# Side-chain edits in a minibinder against a *Niastella* helix-turn-helix protein

The target was a helix-turn-helix domain protein from *Niastella*.

Target sequence: MDSQKYTQLLEQFGKRFKQVRKEKGKTQLDIEVATGINNGDISRIENGKTNIEFITIAKLAEVLDVEMVELFHFETSISKKEKGSVQVNRTAKKKE

Starting binder sequence: SEEEIEEAIKEILREYIEEVEEIIASLPEGSIIIRRILKTIIRLTRKAIARSINLRAVAILMRKLVRLLRSGKYTEEELRAILHEVGEAVGENQ

Predicted complex (target, then binder):
């Protein structure tokens, strides 16, 4: 299994999460107040430096008032379709 | 000396931290957000002490915080403003 593709996935998620957070006008400290996750751990997530528990992803989406699928709105080089099964188009607010 | 002044300010900051911790302990059970704001301010202040970052600025902000908390007349918005100012002072307000 190519671990480089999983590292790239963490980096892509972190970049997308940071993008959504900034669009919502939230600082990392704002996320910490809302979730209890210290801003240093938020920074590591945004930089793809840590594996993220699924519940943590759910908390981040909730705090930003977005559906979880919005945090996975990025392209990946994973050749298998495992990500595709998580990629459920629910009532998305806008279509690209 | 500059080192003596810095250590004196660090002692003052530790005293402010203790005062805020006492207030946290007395908060109502449902004060989750207020408790998190105050705990985050404490953590950032401890970082400032450990790294000697902007000690005078942080001391001014912590004094403001303690006075506000002791007045009993504060809002979440006021506490968030102090949190953001402390974050800026220690380089953590991204």
């Amino acid at each position: 299994m190519d671990s480089q593709k999983y590292t790239q996935l963490l980096e892509q998620f972190g970049k997308r999460f940071k993008q959504v957070r900034k669009e919502k006008g939230k600082t990392q400290l704002d996320i910490e107040v809302a979730t209890g996750i210290n801003n240093g751990d938020i920074s590591r997530i945004e930089n793809g430096k840590t594996n993220i528990e699924f519940i943590t992803i759910a908390k981040l989406a909730e705090v930003l008032d977005v559906e979880m699928v919005e945090l996975f709105h990025f392209e990946t080089s994973i050749s298998k379709k495992e990500k595709g099964s998580v990629q459920v188009n629910r009532t998305a607010k806008k279509k690209e | 000396s500059e080192e003596e002044i810095e250590e004196a300010i660090k002692e003052i900051l530790r005293e402010y931290i203790e005062e805020v911790e006492e207030i946290i302990a007395s908060l109502p059970e449902g004060s989750i957000i207020i408790r998190r704001i105050l705990k985050t301010i404490i953590r950032l202040t401890r970082k400032a002490i450990a790294r000697s970052i902007n000690l005078r600025a942080v001391a001014i902000l912590m004094r403001k915080l303690v006075r506000l908390l002791r007045s009993g007349k504060y809002t979440e918005e006021e506490l968030r403003a102090i949190l953001h100012e402390v974050g800026e002072a220690v380089g953590e307000n991204q």

All structures and effects on binding described here came from computational prediction, not from experiment.

## 1. Arginine 36 to valine

Changing arginine 36 to valine, in the binder's second helix, decreased predicted affinity sharply. Arg36 had hydrogen-bonded to the backbone of target Val33 and Ala34 while lying against Val33, Thr35 and Gly36. The mutant could not be placed on the target with confidence. Valine is short and has no side-chain hydrogen-bond donor, so it presumably could not replace this anchor.

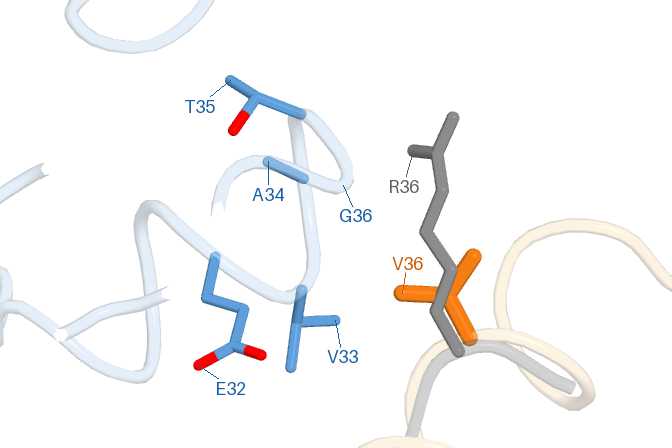
Binder arginine 36 to valine beside target Glu32, Val33, Ala34, Thr35 and Gly36, with the old side chain gray, the new one orange and target residues blue. The close-ups each come from a single predicted structure, whose polar contacts are dashed; the text goes by what most predictions agree on, which may be fewer bonds.

## 2. Isoleucine 33 to proline

The edit of isoleucine 33 to proline, earlier in the same helix, was predicted to be deleterious. Ile33 had made a hydrophobic contact with target Val33, whereas the mutant had no reliable bound structure. Lost packing or a distorted helix could have been responsible, and the starting sequence remained the working design.

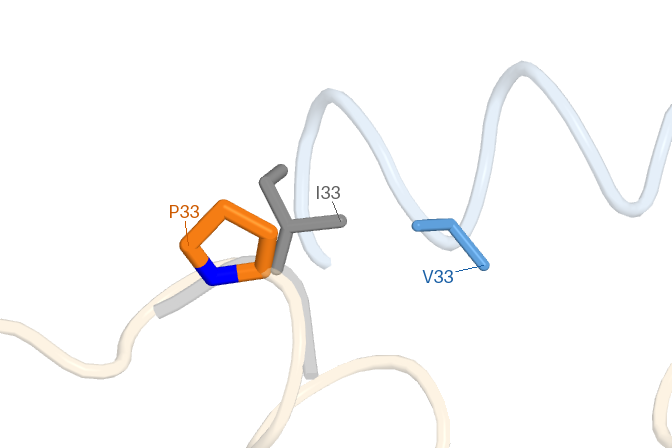
Binder isoleucine 33 to proline, next to target Val33.

## 3. Leucine 44 to proline

Changing leucine 44 to proline, further along the second helix, was expected to reduce affinity greatly. Leu44 had rested against target Leu29, but with proline the binding mode became uncertain. Proline lacks the amide hydrogen that sustains a helix, so the edit probably disturbed the backbone as well as removing a nonpolar contact.

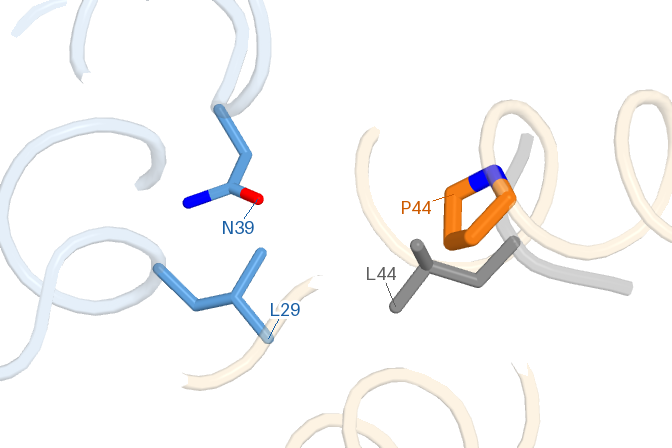
Binder leucine 44 to proline, with target Leu29 and Asn39.

## 4. Glutamine 94 to aspartate

Predicted affinity increased with the edit of glutamine 94 to aspartate, at the end of the binder's C-terminal loop. Gln94 had offered only a backbone hydrogen bond to target Arg21. Asp94 formed salt bridges with target Lys18, Arg21 and Lys22, and it lay against Gln28, sharing a hydrogen bond between their backbones. Attraction to this basic patch apparently outweighed repulsion from the target's nearby Glu46. The mutant became the working design.

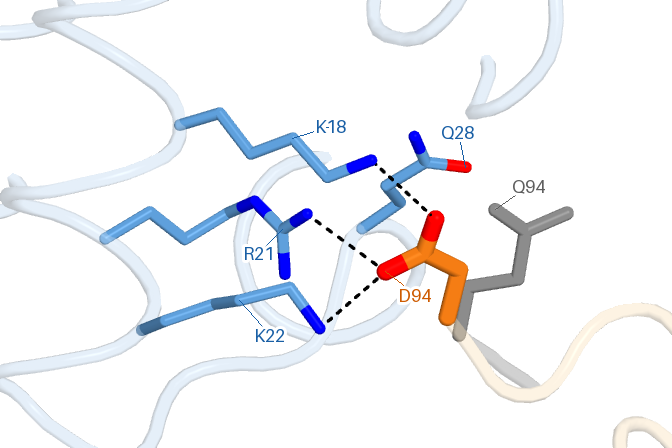
Binder glutamine 94 to aspartate, among target Lys18, Arg21, Lys22 and Gln28.

## 5. Threonine 40 to valine and aspartate 94 to asparagine

Together, threonine 40 to valine, in the second helix, and aspartate 94 to asparagine were predicted to be neutral. Val40 still touched target Glu32 but lacked the threonine's hydrogen bond to it. Asn94 gave up the salt bridges, keeping the Gln28 contacts and making a backbone hydrogen bond to target Arg21. Binder Leu44 also lost touch with target Leu29. These losses did not explain the unchanged ranking, although one edit might have offset the other. Neither was adopted from this mutant.

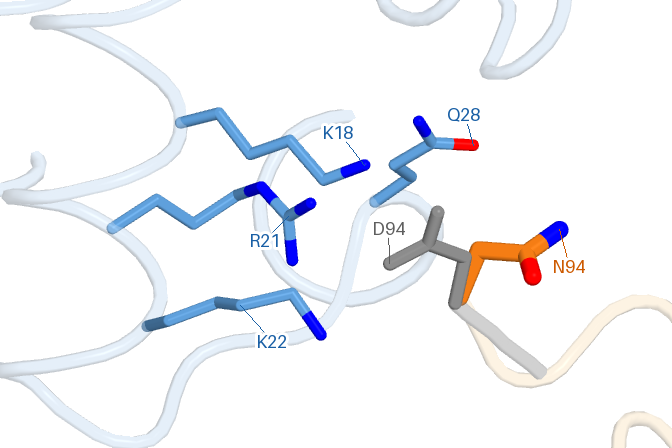
Binder aspartate 94 to asparagine, with target Lys18, Arg21, Lys22 and Gln28.

## 6. Threonine 40 to valine and arginine 43 to lysine

Pairing threonine 40 to valine with arginine 43 to lysine, a helical turn away, was expected to enhance affinity. Val40 again lay against target Glu32 without a hydrogen bond. Lys43 preserved the arginine's salt bridge to Glu32 and its hydrogen bond to target Asn39. Elsewhere, binder Ile33 and Leu83 loosened their packing against target Val33 and Leu29, respectively.

The contacts offered no clear reason for the gain. Valine may have suited the nonpolar stem of Glu32, but neither edit was tested alone. Both entered the working design.

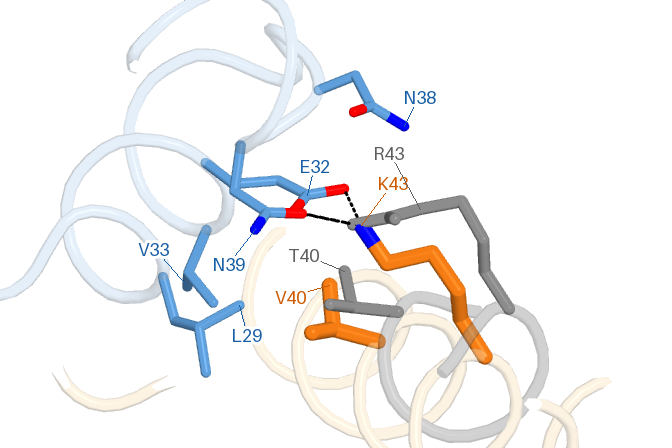
Binder threonine 40 to valine and arginine 43 to lysine, facing target Leu29, Glu32, Val33, Asn38 and Asn39.

## 7. Isoleucine 37 to leucine and aspartate 94 to tyrosine

The mutant combining isoleucine 37 to leucine, in the second helix, with aspartate 94 to tyrosine ranked far worse. Leu37 touched target Val33 as isoleucine had, and binder Leu83 regained its contact with target Leu29. Tyr94 kept the Gln28 contacts and made a backbone hydrogen bond to target Arg21, but had no charge with which to form salt bridges. That loss was a plausible cause, although a cost from the leucine could not be excluded.

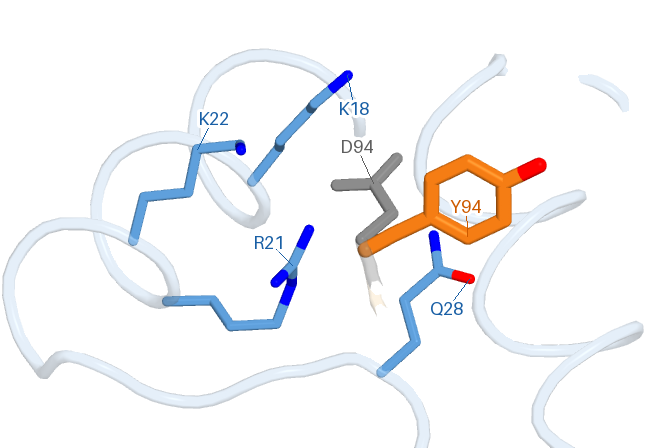
Binder aspartate 94 to tyrosine, with target Lys18, Arg21, Lys22 and Gln28.

## 8. Lysine 64 to glutamate

Changing lysine 64 to glutamate, in the binder's third helix, left predicted affinity essentially unchanged. Neither side chain made a persistent contact with the target, which probably explained why even a charge reversal mattered so little. The working design kept Lys64.

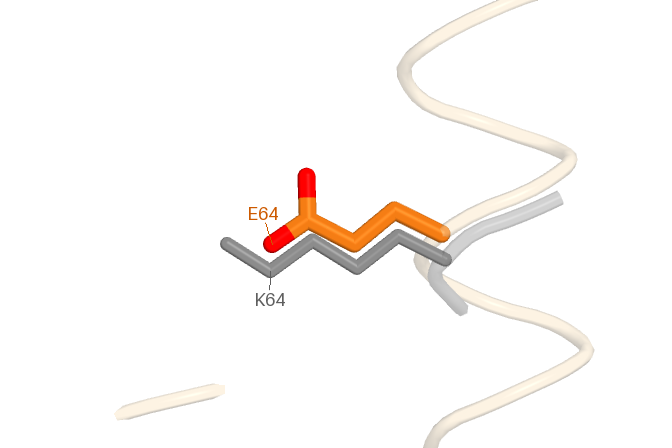
Binder lysine 64 to glutamate, with no target residue near enough to be drawn.

## 9. Glutamate 92 to methionine

Predicted affinity decreased when glutamate 92, in the C-terminal loop, was changed to methionine. Glu92 had hydrogen-bonded to target Asn39, while Met92 settled against target Leu29 instead. Binder Asp94 also stopped packing against target Gln28. The new hydrophobic contact seemingly did not repay the lost polar one and the disturbance to the loop.

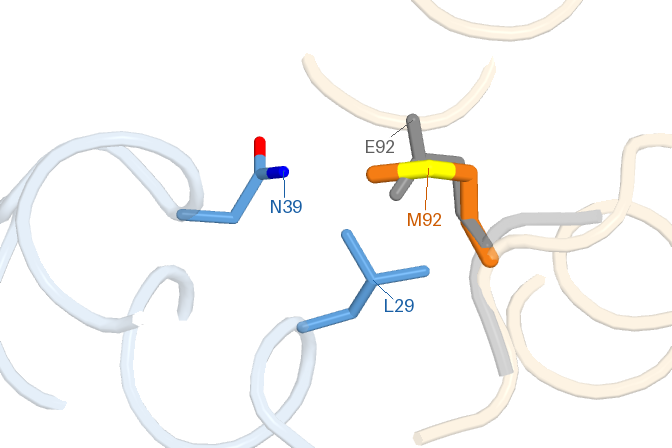
Binder glutamate 92 to methionine, near target Leu29 and Asn39.

## 10. Valine 40 to proline

The edit of valine 40 to proline was predicted to be strongly deleterious. Val40 had sat against target Glu32, and the mutant yielded no trustworthy complex. Because both threonine and valine had been accommodated here, the likely problem was disruption of the helix that also carried binder Arg36, Lys43 and Leu44.

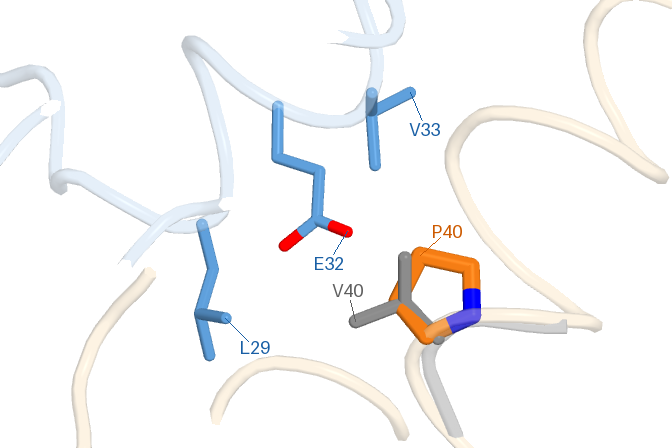
Binder valine 40 to proline, overlaid on the earlier design's pose, with target Leu29, Glu32 and Val33.

## 11. Arginine 36 to glycine and lysine 43 to arginine

Combining arginine 36 to glycine with lysine 43 to arginine was expected to reduce affinity severely. Arg36 had bonded to the backbone of target Val33 and Ala34, and Lys43 had engaged target Glu32 and Asn39. No dependable pose remained. Glycine, which has no side chain and favors helices poorly, was the likelier culprit: Arg43 had made the same contacts as lysine in earlier designs, whereas replacing Arg36 alone had been very costly in mutant 1.

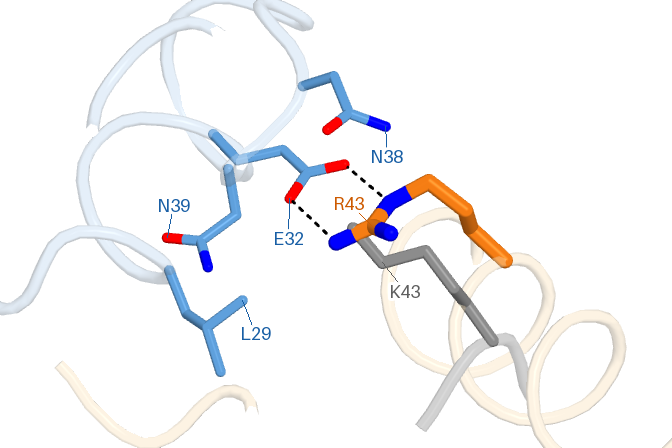
Binder lysine 43 to arginine, with target Leu29, Glu32, Asn38 and Asn39.

## 12. Aspartate 94 to glutamine

Reverting aspartate 94 to glutamine produced a large decrease in predicted affinity. The salt bridges to target Lys18, Arg21 and Lys22 disappeared along with the Gln28 contacts, leaving only a backbone hydrogen bond to Arg21. This single edit confirmed the computed preference seen in mutant 4 and suggested that a short, acidic side chain helped to secure the terminus.

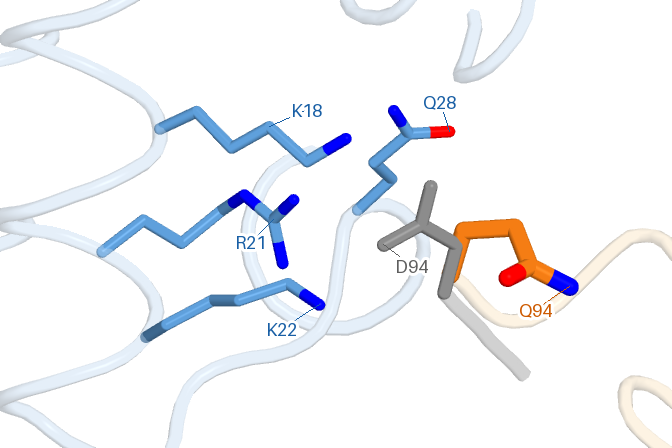
Binder aspartate 94 to glutamine, with target Lys18, Arg21, Lys22 and Gln28.

## 13. Leucine 83 to phenylalanine and aspartate 94 to asparagine

Leucine 83 to phenylalanine, in the fourth helix, ranked worse in combination with aspartate 94 to asparagine. Leu83 had only grazed target Leu29 and Val33, while Phe83 pressed against both and against Asp30. Binder Val40 also reached target Leu29. However, Asn94 retained only the backbone hydrogen bond with target Gln28, and binder Glu92 lost its bond to target Asn39. The polar losses may have outweighed the added packing, but since Asn94 had been tolerated in mutant 5, the blame could not be assigned to it alone.

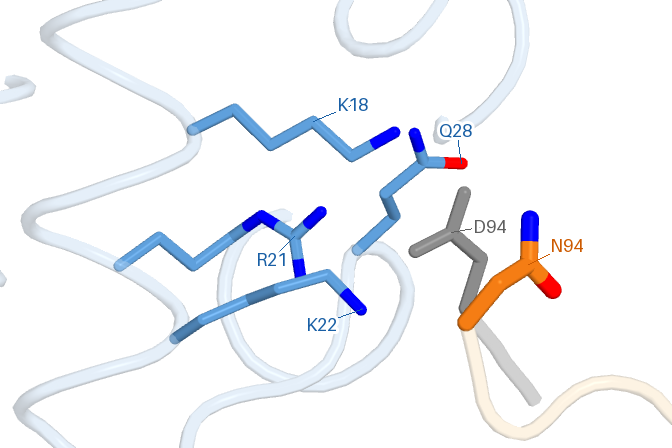
Binder aspartate 94 to asparagine, beside target Lys18, Arg21, Lys22 and Gln28.

## 14. Glutamate 92 to tyrosine and aspartate 94 to tyrosine

Changing both glutamate 92 and aspartate 94 to tyrosine was predicted to be highly deleterious. Tyr92 kept a hydrogen bond to target Asn39, added one to Gln28, and lay against both residues and Leu29. Tyr94 exchanged all of the aspartate's interactions for contact with target Thr27. The richer contacts at position 92 apparently could not compensate for removing the loop's acidic side chains.

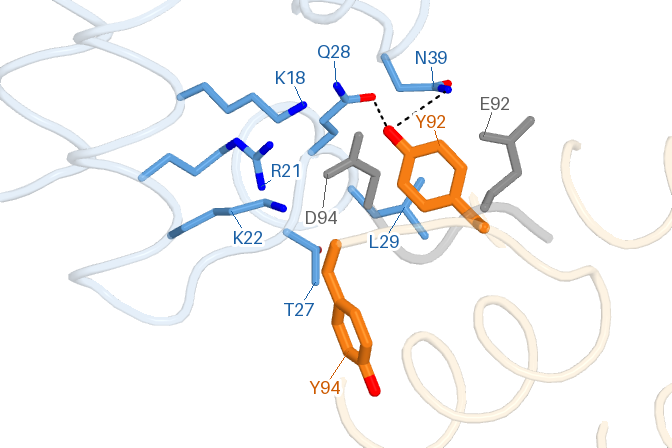
Binder glutamate 92 to tyrosine and aspartate 94 to tyrosine, with target Lys18, Arg21, Lys22, Thr27, Gln28, Leu29 and Asn39.

## 15. Asparagine 93 to glutamine and aspartate 94 to leucine

With asparagine 93 to glutamine and aspartate 94 to leucine, both in the terminal loop, predicted affinity decreased steeply. Position 93 merely brushed target Thr27 before and after. Leu94 lost the salt bridges and the Gln28 contacts, making only a backbone hydrogen bond to target Arg21. A nonpolar side chain at this charged patch was the more probable cause, though the edits were not separated.

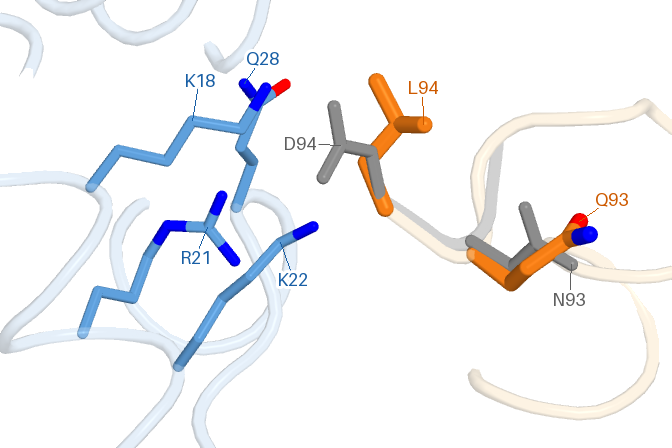
Binder asparagine 93 to glutamine and aspartate 94 to leucine, with target Lys18, Arg21, Lys22 and Gln28.

## 16. Alanine 81 to glutamate and leucine 83 to methionine

Alanine 81 to glutamate and leucine 83 to methionine, both in the fourth helix, were together predicted to be beneficial. Position 81 had no lasting target contact with either side chain. Met83 packed against target Leu29 and Val33, which leucine had scarcely reached, and binder Ile33 recovered its contact with target Val33. The long, flexible methionine plausibly fitted this hydrophobic surface better, although Glu81 might have contributed indirectly. Both edits were carried forward.

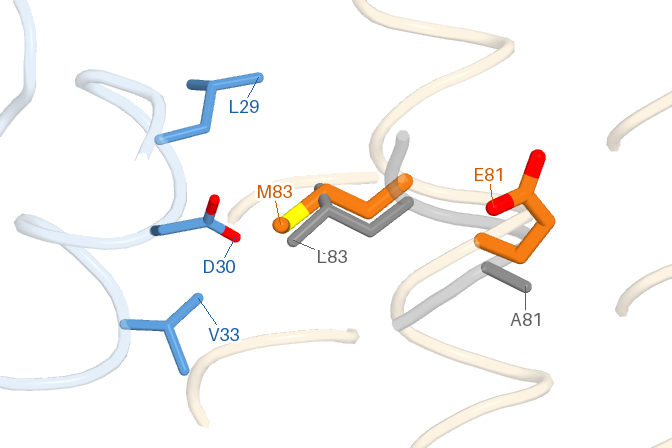
Binder alanine 81 to glutamate and leucine 83 to methionine, with target Leu29, Asp30 and Val33.

## The final design and the target's preferences

Mutant 16 was the best design overall, ranking far better than the start and having a confidently predicted interface. It differed from the start by Val40, Lys43, Glu81, Met83 and Asp94.

Final binder sequence: SEEEIEEAIKEILREYIEEVEEIIASLPEGSIIIRRILKVIIKLTRKAIARSINLRAVAILMRKLVRLLRSGKYTEEELREIMHEVGEAVGEND

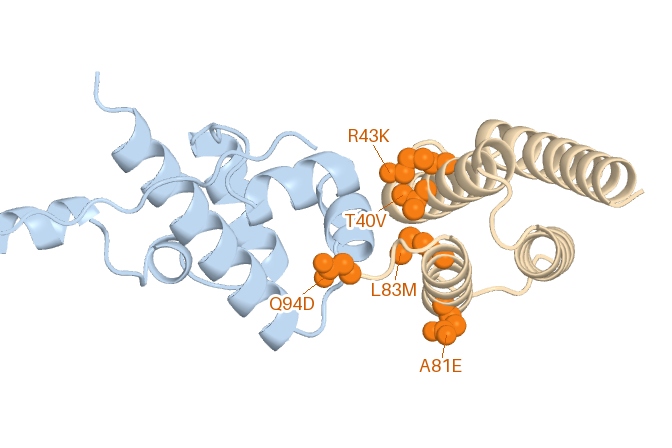
The final complex, with the target pale blue, the binder pale orange and side chains that differ from the start as orange spheres.

The predictions favored nonpolar side chains over target Leu29 and Val33, supplied by binder Ile33, Ile37, Leu44 and Met83, with polar contacts around them. Binder Arg36 anchored the second helix to the backbone of target Val33 and Ala34. Binder Val40 lay against target Glu32, and a positive charge at position 43, lysine in the best design, engaged Glu32 and Asn39. From the fourth helix, binder Arg80 formed a salt bridge and His84 a hydrogen bond with target Asp30, although neither was varied.

In the terminal loop, the predictions favored glutamate at binder position 92, bonded to target Asn39, and aspartate at 94, facing target Lys18, Arg21 and Lys22. They disfavored proline in the second helix, small replacements for Arg36 and, in nearly every mutant that tried it, an uncharged residue at position 94. Extra packing did not raise predicted affinity in any mutant that also gave up the loop's polar interactions.